# Changing a minibinder against a DUF3293 protein

The surface this binder covers is largely helical, with small and hydrophobic side chains set among charged ones, many of them arginines. It belongs to a DUF3293 domain-containing protein from Verrucomicrobiaceae, and the sequence shown may be a single domain of that protein.

Target sequence: MVIPQEYLTTVFQIPGAFTAFPPSFAIITAWNPMDRPATRRENDLADEALRRSLELRQLPYLRVTGCSPDLSHREPGWGARLSKPEAIRLGKRFGQRAIWWVENDELILVMCEDGNETPLGSFQLRVRRTS

Starting 74-residue binder: MSEEEEEEEVDEKLLKILLKLDEAIDGGKDKEEARKIYEQALELLEEAEELGSYKIYPRAVKTAIDDLKEVIEE

Predicted complex (target, then binder):
Amino acid sequence: MVIPQEYLTTVFQIPGAFTAFPPSFAIITAWNPMDRPATRRENDLADEALRRSLELRQLPYLRVTGCSPDLSHREPGWGARLSKPEAIRLGKRFGQRAIWWVENDELILVMCEDGNETPLGSFQLRVRRTS
Amino acid sequence: MSEEEEEEEVDEKLLKILLKLDEAIDGGKDKEEARKIYEQALELLEEAEELGSYKIYPRAVKTAIDDLKEVIEE
């Protein structure tokens, strides 16, 4: 399976005040479902829909934005304490090819269609904090 | 009730049924209850289509309906 280069090099912006990560969690975006560019309004609506879905599950979540390494490309998303199967399903619901799974600082790209996993090393080395 | 308020009410129902669908897929419901949730979700999708929705919520619910159908039929 060929994995797009942008997945391999993604960095994650998180709020500067956030200092502790749970042992495992997922990062999911709702932007550009079906790998097709959407309008900013459509993306904002999908992002809010994902947040509300997480809210209904009554699990902790926070803003996490996936970015190109130079920060020029940004896709807002959410970090959430879902199980891995729940995260995969939720990514699928929002038309995403993949979700990110983090387990004891190991960042793993998980394909929603078949569950294929690609370990990418330390999550914390990919963190960029915002103020 | 305005059109926006009706759409928000349907959106909230879609979010709630999405959670129930996913719970049923995880085996948290017996087959009779899962079938009932499936039928409720189909009815709600019809209501959302009548409102002319391009919203992400009906799309998400449809994928969950398809997944649940496979679980029920196995």

All structures here are modelled, so every effect on binding is a prediction, not a measurement. Changes are always made in the binder, and each variant is compared with the parent, the best design up to that point.

## Aspartate 26 to glutamine, isoleucine 56 to valine

Problem: Asp26, in the binder's first helix, forms a salt bridge with target Arg89 but lies near the like charge of Glu86. Ile56, in the third helix, rests against target Phe94. Does changing aspartate 26 to glutamine and isoleucine 56 to valine weaken the interaction?

Solution: Yes, it is predicted to weaken, and the parent stays. The variant has no reliable bound position, so its contacts offer no explanation, and neither change can be blamed alone.

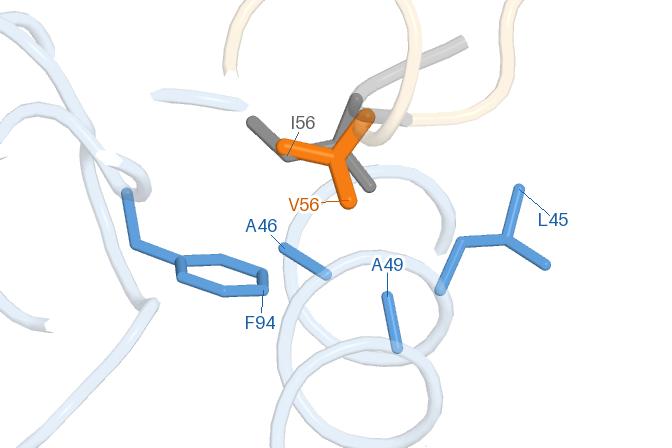
Isoleucine 56 to valine, laid onto the parent's pose, with the old side chain gray, the new one orange, and target Leu45, Ala46, Ala49 and Phe94 blue. These views use one predicted model apiece and draw its polar contacts as dashes; the text counts only contacts that most of the models share.

## Threonine 63 to serine

Problem: Thr63, in the third helix, hydrogen-bonds to target Arg93. How does changing threonine 63 to serine alter recognition of the target?

Solution: Predicted recognition is about the same, and the parent remains. Serine keeps the hydroxyl and the hydrogen bond, suggesting that threonine's methyl group adds little.

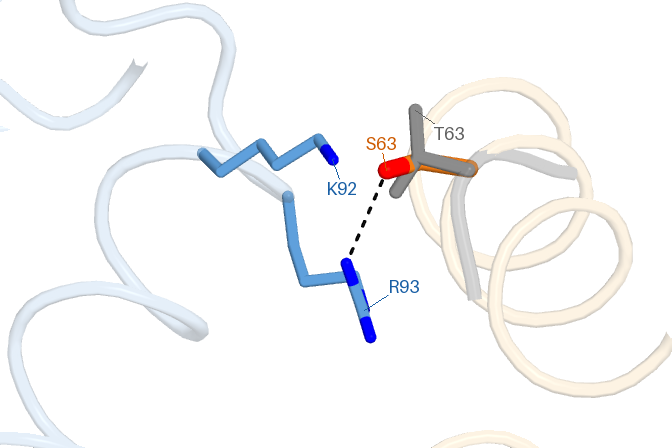
Threonine 63 to serine, with target Lys92 and Arg93.

## Alanine 60 to isoleucine

Problem: Ala60, in the third helix, lies against target Arg93. Could you help me understand the effect of alanine 60 to isoleucine on recognition?

Solution: Recognition is predicted to suffer, so the change is dropped. Ile60 reaches target Phe94 as well as Arg93, but binder Ile56 loses Phe94, Thr63 loses its hydrogen bond to Arg93, and Asp67 loses its salt bridge with target Lys92. In this parent, the extra bulk seems to displace neighbouring contacts.

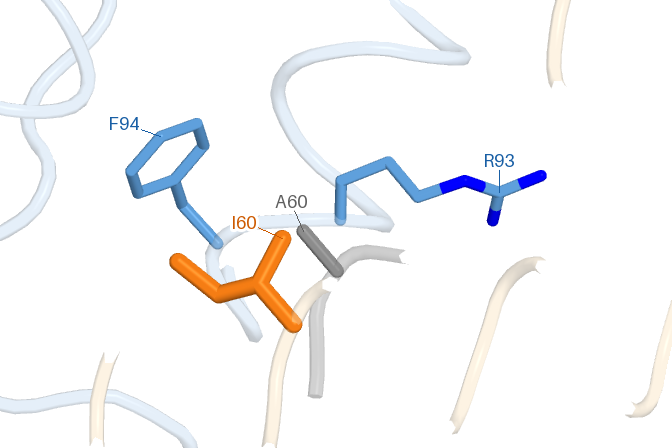
Alanine 60 to isoleucine, with target Arg93 and Phe94.

## Tyrosine 54 to asparagine, isoleucine 56 to valine

Problem: Tyr54, in a binder loop, has no lasting target contact, while Ile56 touches target Phe94. Compare the parent with a variant changing tyrosine 54 to asparagine and isoleucine 56 to valine: which binds more tightly?

Solution: The variant is predicted to, and it becomes the parent. Asn54 meets target Leu45, and Val56 touches Ala46 as well as Phe94. Smaller side chains may let this region sit closer, though the credit cannot be divided between them.

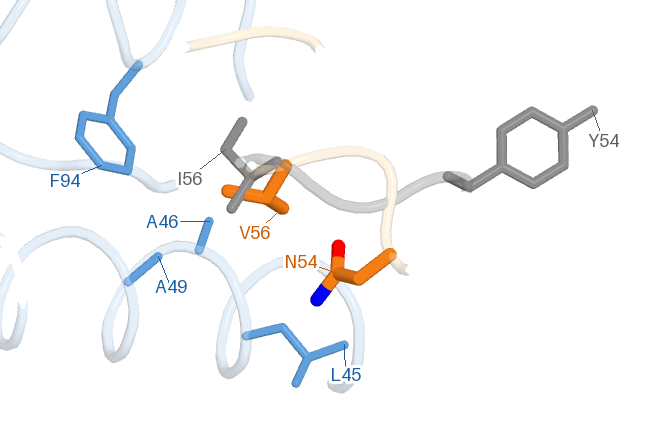
Isoleucine 56 to valine and tyrosine 54 to asparagine, with target Leu45, Ala46, Ala49 and Phe94.

## Aspartate 22 to asparagine

Problem: Asp22, in the first helix, forms salt bridges with target Arg57, Arg89 and Arg93. Does aspartate 22 to asparagine leave binding unchanged?

Solution: No, predicted binding falls steeply, and the parent stays. The binder takes a different pose, with Asn22 hydrogen-bonding to the backbone of target Arg93 and leaning on Arg93 and Phe94. Asparagine is similar in size but neutral, so the negative charge probably anchors this helix among the arginines.

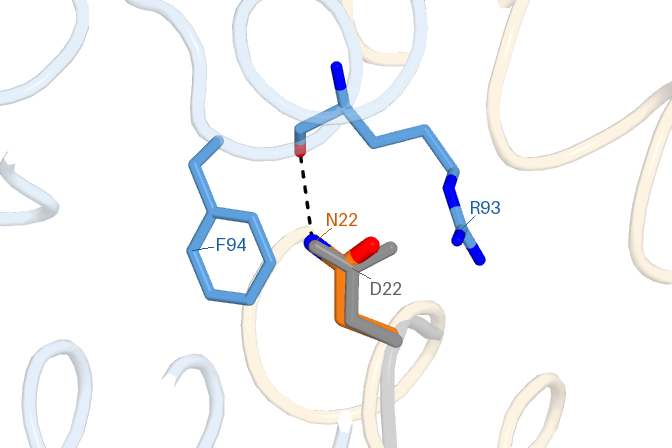
Aspartate 22 to asparagine, with the old binder laid onto the new pose and target Arg93 and Phe94 shown.

## Tyrosine 57 to tryptophan

Problem: Tyr57, in the third helix, sits against target Ala49. Does tyrosine 57 to tryptophan weaken the interaction?

Solution: Yes, the prediction is much weaker, and the change is discarded. No dependable pose emerges. The larger double ring may simply not fit against the target helix.

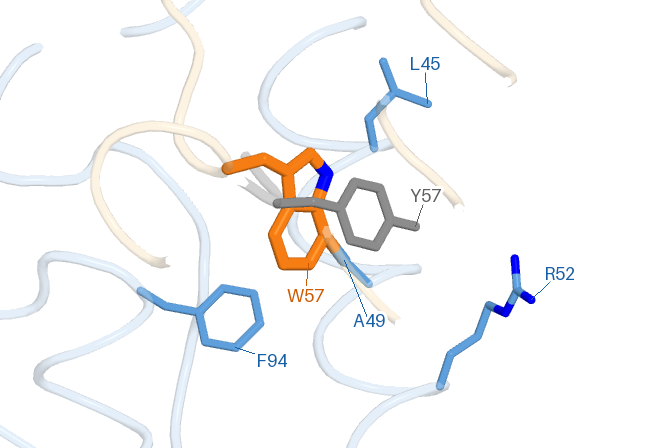
Tyrosine 57 to tryptophan, with target Leu45, Ala49, Arg52 and Phe94.

## Alanine 60 to isoleucine, with Asn54 and Val56 present

Problem: Ala60 still touches target Arg93. How does alanine 60 to isoleucine alter recognition in the current parent?

Solution: Predicted recognition improves, and Ile60 is carried forward. It contacts target Arg93 and Phe94, while binder Val56 leaves Phe94 for target Glu42 and Leu45. Binder Leu15 trades target Ser53 for Ala49. The same change hurt before Asn54 and Val56 arrived, so that pair probably makes room for isoleucine.

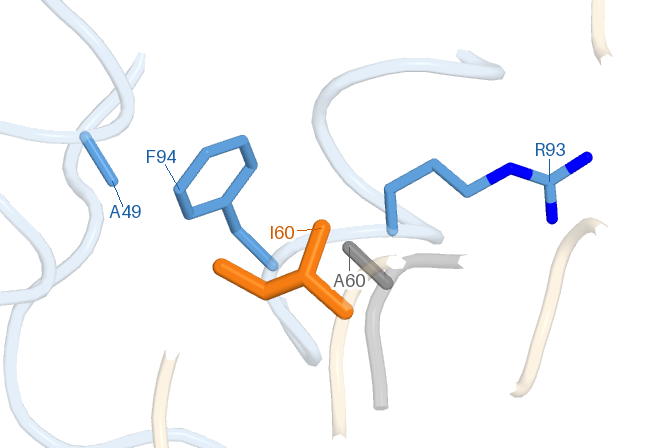
Alanine 60 to isoleucine, with target Ala49, Arg93 and Phe94.

## Tyrosine 57 to leucine

Problem: Tyr57 now lies against target Leu45 and Ala49 and hydrogen-bonds to Arg52. I wonder what tyrosine 57 to leucine does to recognition.

Solution: Recognition is predicted to improve, giving a new parent. Leu57 only grazes target Leu45 and Ala49, but the binder shifts. Its Asp11 gains a salt bridge with target Arg41 and contact with Leu45, and its Leu15 reaches Glu48. Binder Leu18 loses target Arg93, while Leu19 and Asp22 lose Arg57. Removing the ring may allow a better overall seating, consistent with tryptophan's poor showing.

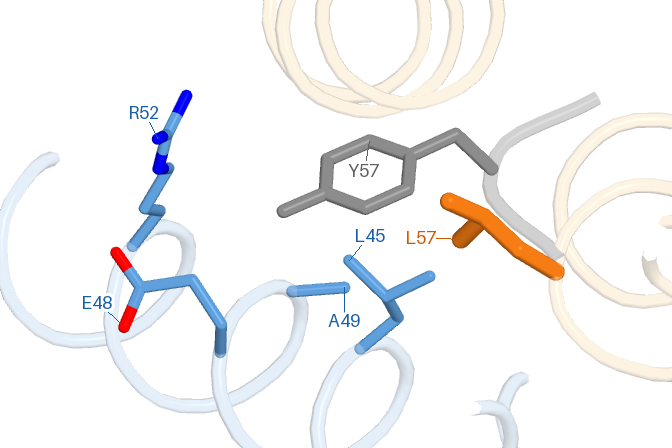
Tyrosine 57 to leucine, with target Leu45, Glu48, Ala49 and Arg52.

## Lysine 16 to tryptophan, isoleucine 60 to tryptophan

Problem: Lys16, in the first helix, brushes target Arg52, and Ile60 nestles against Ala46, Arg93 and Phe94. Which binds more tightly, the parent or a variant with both lysine 16 and isoleucine 60 changed to tryptophan?

Solution: The parent does, by a wide predicted margin, and it is kept. The variant cannot be placed with confidence. Crowding at position 60 is plausible, but the changes are not tested separately.

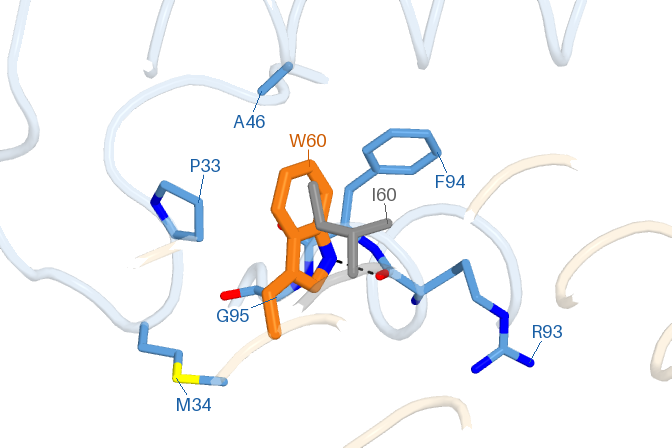
Isoleucine 60 to tryptophan, with target Pro33, Met34, Ala46, Arg93, Phe94 and Gly95.

## Serine 2 to threonine

Problem: Ser2, at the binder's amino terminus, makes no regular target contact. Does serine 2 to threonine leave binding unchanged?

Solution: Yes, predicted binding is essentially unchanged, and the parent stays. Thr2 also remains clear of the target, which likely explains the indifference.

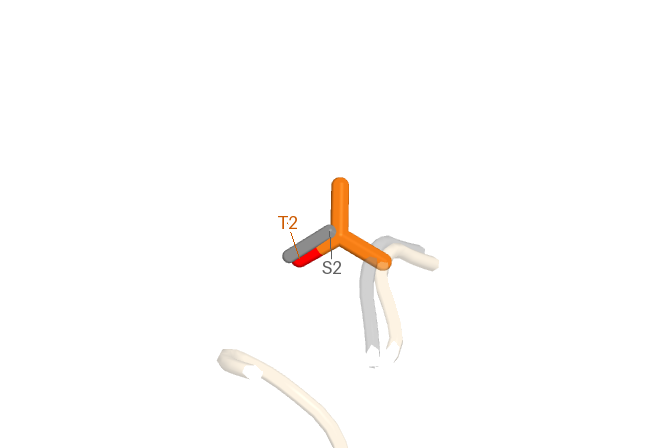
Serine 2 to threonine, with no target residue near enough to draw.

## Leucine 19 to methionine

Problem: Leu19, in the first helix, rests on target Arg52 and Leu56. Does leucine 19 to methionine weaken the interaction?

Solution: No, the modelled interaction is essentially unaffected, and leucine is retained. Met19 keeps those contacts and adds target Ser53, while binder Asp22 regains its salt bridge with Arg57. Either hydrophobic side chain seems adequate, and the extra contacts bring no clear benefit.

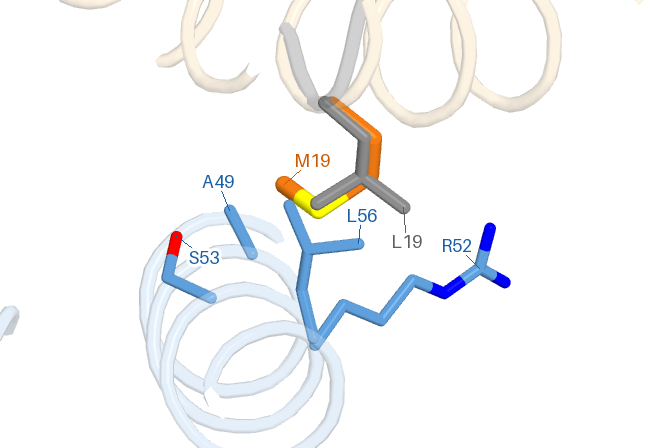
Leucine 19 to methionine, with target Ala49, Arg52, Ser53 and Leu56.

## Serine 53 to alanine

Problem: The binder's Ser53, in a loop, only skims target Glu42. How does serine 53 to alanine alter recognition?

Solution: Predicted recognition hardly moves, so the parent stands. Alanine makes the same faint contact, suggesting that the hydroxyl contributes little.

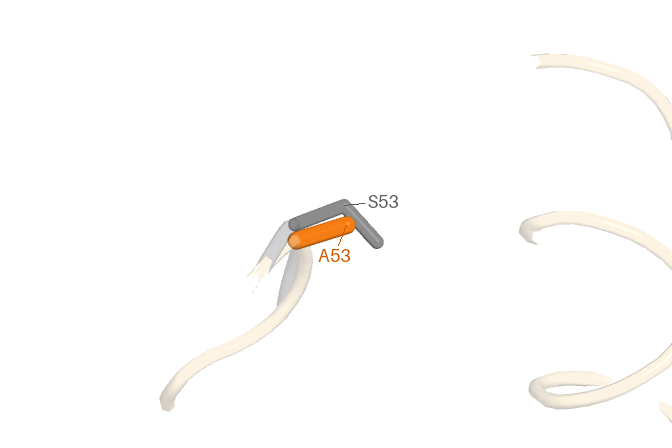
Serine 53 to alanine, with no target residue close enough to be shown.

## Lysine 55 to arginine, alanine 64 to valine

Problem: Lys55, in the loop before the third helix, hydrogen-bonds through its backbone to target Glu42. Ala64, within that helix, touches target Arg93. Could you explain how lysine 55 to arginine and alanine 64 to valine affect recognition?

Solution: Predicted recognition suffers badly, and neither change is kept. Arg55 lies near the like charge of target Arg41. Val64 still touches Arg93, but binder Ile60 and Thr63 lose it, and Ile60 also loses target Ala46. Binder Asp22 does regain Arg57. Repulsion, crowding or both could be responsible.

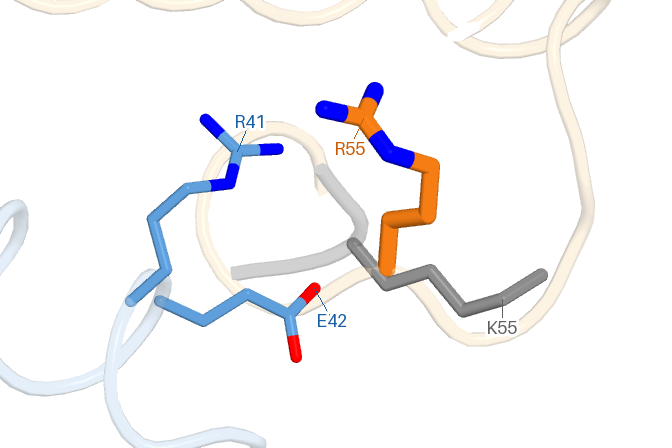
Lysine 55 to arginine, with target Arg41 and Glu42.

## Leucine 15 to asparagine, isoleucine 60 to arginine

Problem: Leu15, in the first helix, covers target Glu48, Ala49 and Arg52, while Ile60 meets Ala46, Arg93 and Phe94. Compare the parent with a variant changing leucine 15 to asparagine and isoleucine 60 to arginine: which binds more tightly?

Solution: The parent is predicted to bind far better and remains. The variant finds no trustworthy pose. Both changes replace hydrophobic packing with polar groups, and Arg60 would bring positive charge near target Arg93, so either could be at fault.

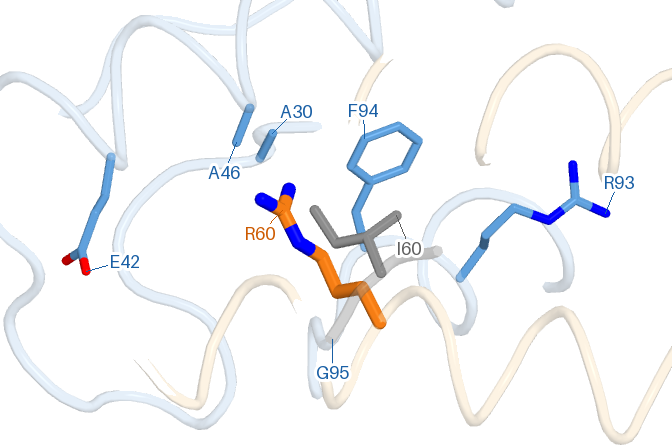
Isoleucine 60 to arginine, with target Ala30, Glu42, Ala46, Arg93, Phe94 and Gly95.

## Lysine 16 to alanine

Problem: Lys16 has only a glancing contact with target Arg52. Does lysine 16 to alanine leave binding unchanged?

Solution: Yes, the prediction is much the same, and the parent is retained. Ala16 has no persistent target contact, so the lysine's touch appears dispensable.

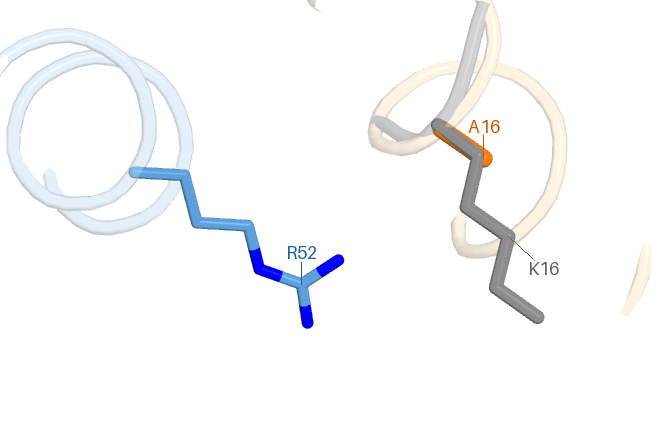
Lysine 16 to alanine, with target Arg52.

## Aspartate 11 to phenylalanine

Problem: Asp11, in the first helix, forms a salt bridge with target Arg41 and touches Leu45. Does aspartate 11 to phenylalanine weaken the interaction?

Solution: Yes, it is predicted to weaken greatly, and aspartate stays. The binder shifts, placing Phe11 on target Glu48, Ala49 and Arg52. Binder Glu8, Lys16 and Leu18 gain target Arg52, Leu56 and Arg93 respectively, while Leu15 loses Glu48, Leu19 loses Arg52 and Lys55 loses Glu42. The ring seems to give up a charge anchor and intrude on the patch Leu15 covers.

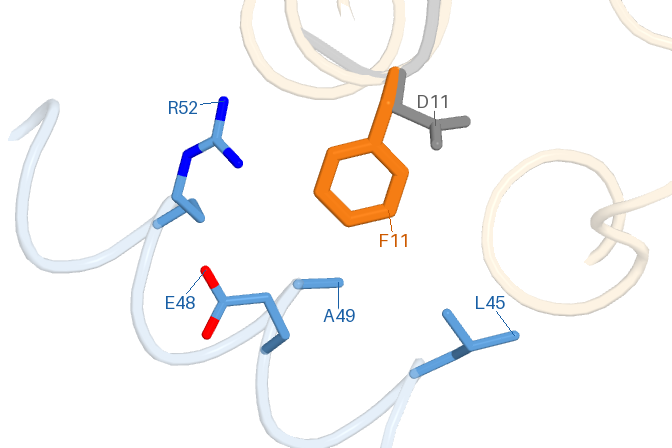
Aspartate 11 to phenylalanine, with the old binder laid onto the new pose and target Leu45, Glu48, Ala49 and Arg52 shown.

## Isoleucine 60 to aspartate

Problem: Ile60 fits against target Ala46, Arg93 and Phe94. How does isoleucine 60 to aspartate alter recognition?

Solution: Predicted recognition worsens sharply, and the parent stays. No convincing pose is found. Despite the nearby arginine, this spot probably calls for hydrophobic packing, and burying a carboxylate would be costly.

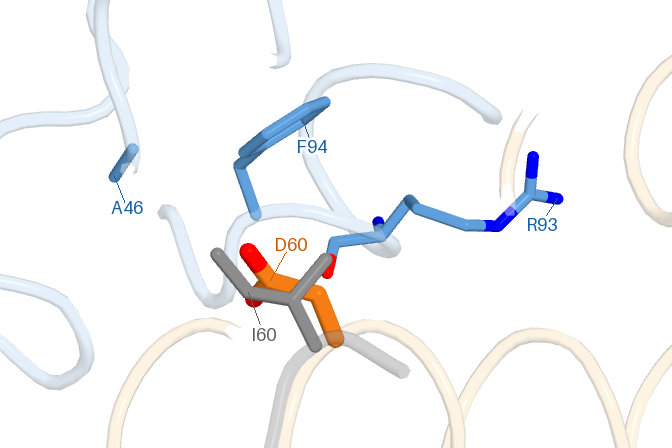
Isoleucine 60 to aspartate, with target Ala46, Arg93 and Phe94.

## Leucine 19 to histidine, valine 56 to proline, alanine 64 to aspartate

Problem: Leu19 touches target Arg52 and Leu56, Val56 touches Pro33 and Glu42, and Ala64 touches Arg93. I wonder how recognition responds to leucine 19 to histidine, valine 56 to proline and alanine 64 to aspartate together.

Solution: Recognition is predicted to suffer greatly, and all are discarded. His19 keeps only target Leu56, Pro56 keeps valine's partners, and Asp64 adds a salt bridge with Arg93. Binder Leu18 and Asp22 also gain contacts, but Lys55 loses target Glu42, Ile60 loses Ala46 and Thr63 loses Arg93. Disturbed packing may outweigh the gains, though no single change can be blamed.

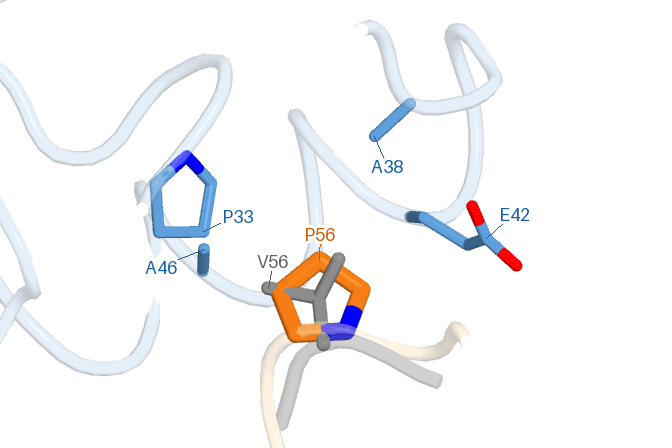
Valine 56 to proline, with target Pro33, Ala38, Glu42 and Ala46.

## Lysine 16 to glutamate, aspartate 26 to glutamine, threonine 63 to serine

Problem: Lys16 brushes target Arg52, Asp26 now has no stable contact, and Thr63 leans on target Arg93. Which binds more tightly, the parent or a variant changing lysine 16 to glutamate, aspartate 26 to glutamine and threonine 63 to serine?

Solution: The variant is predicted to, and all three changes are kept. Glu16 still just brushes target Arg52, Gln26 rests on Arg57, and Ser63 keeps Arg93. Binder Asp22 gains target Leu56 and its salt bridge with Arg57, while Ile60 loses Arg93. Swapping a positive charge for a negative one may suit this arginine-rich face, but the benefit belongs to the combination.

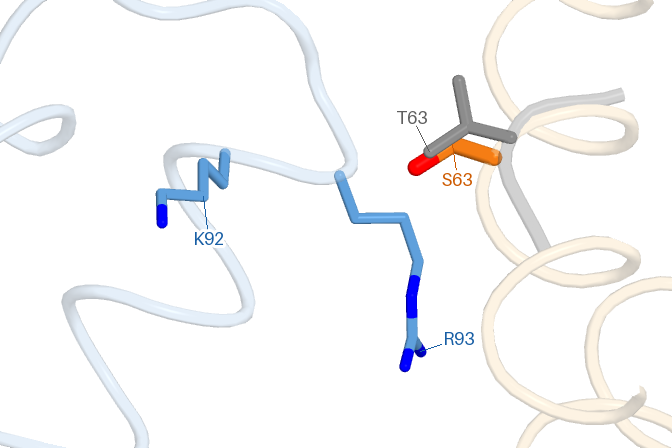
Threonine 63 to serine, with target Lys92 and Arg93.

## What this target wants from a binder

That variant is the best overall. It has a confidently modelled interface and is predicted to bind far better than the start, carrying Glu16, Gln26, Asn54, Val56, Leu57, Ile60 and Ser63.

Final binder: MSEEEEEEEVDEKLLEILLKLDEAIQGGKDKEEARKIYEQALELLEEAEELGSNKVLPRIVKSAIDDLKEVIEE

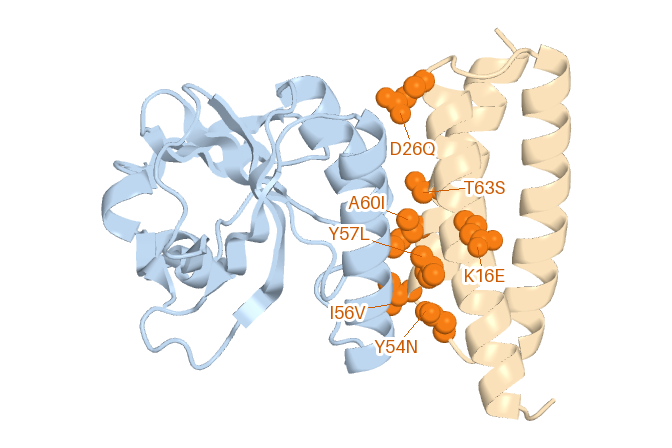
The final complex, with the target pale blue, the binder pale orange and side chains that differ from the start as orange spheres.

The predictions favor acidic binder residues facing the target's arginines: Asp11 at Arg41, Glu12 at Arg52, Asp22 at Arg57 and Arg93, and Asp67 at Arg93. Only Asp11 and Asp22 are tested directly, and replacing either is very costly.

Between these anchors, they favor moderately sized hydrophobic side chains. Binder Leu15 covers target Ala49, leucine or methionine at 19 meets Arg52, Val56 meets Pro33 and Glu42, and Ile60 lies on Ala46 and Phe94, though it helps only once Asn54 and Val56 are present. Leucine does better than either aromatic residue tried at 57. Small residues at 63 and 64 lie against target Arg93, and the backbone of Lys55 holds Glu42.

The predictions argue against large rings at binder positions 11 and 57 and aspartate at 60. Less certainly, because these come with other changes, they also discourage tryptophan or arginine at 60, polar residues at 15 and 19, arginine at 55 and larger residues at 64.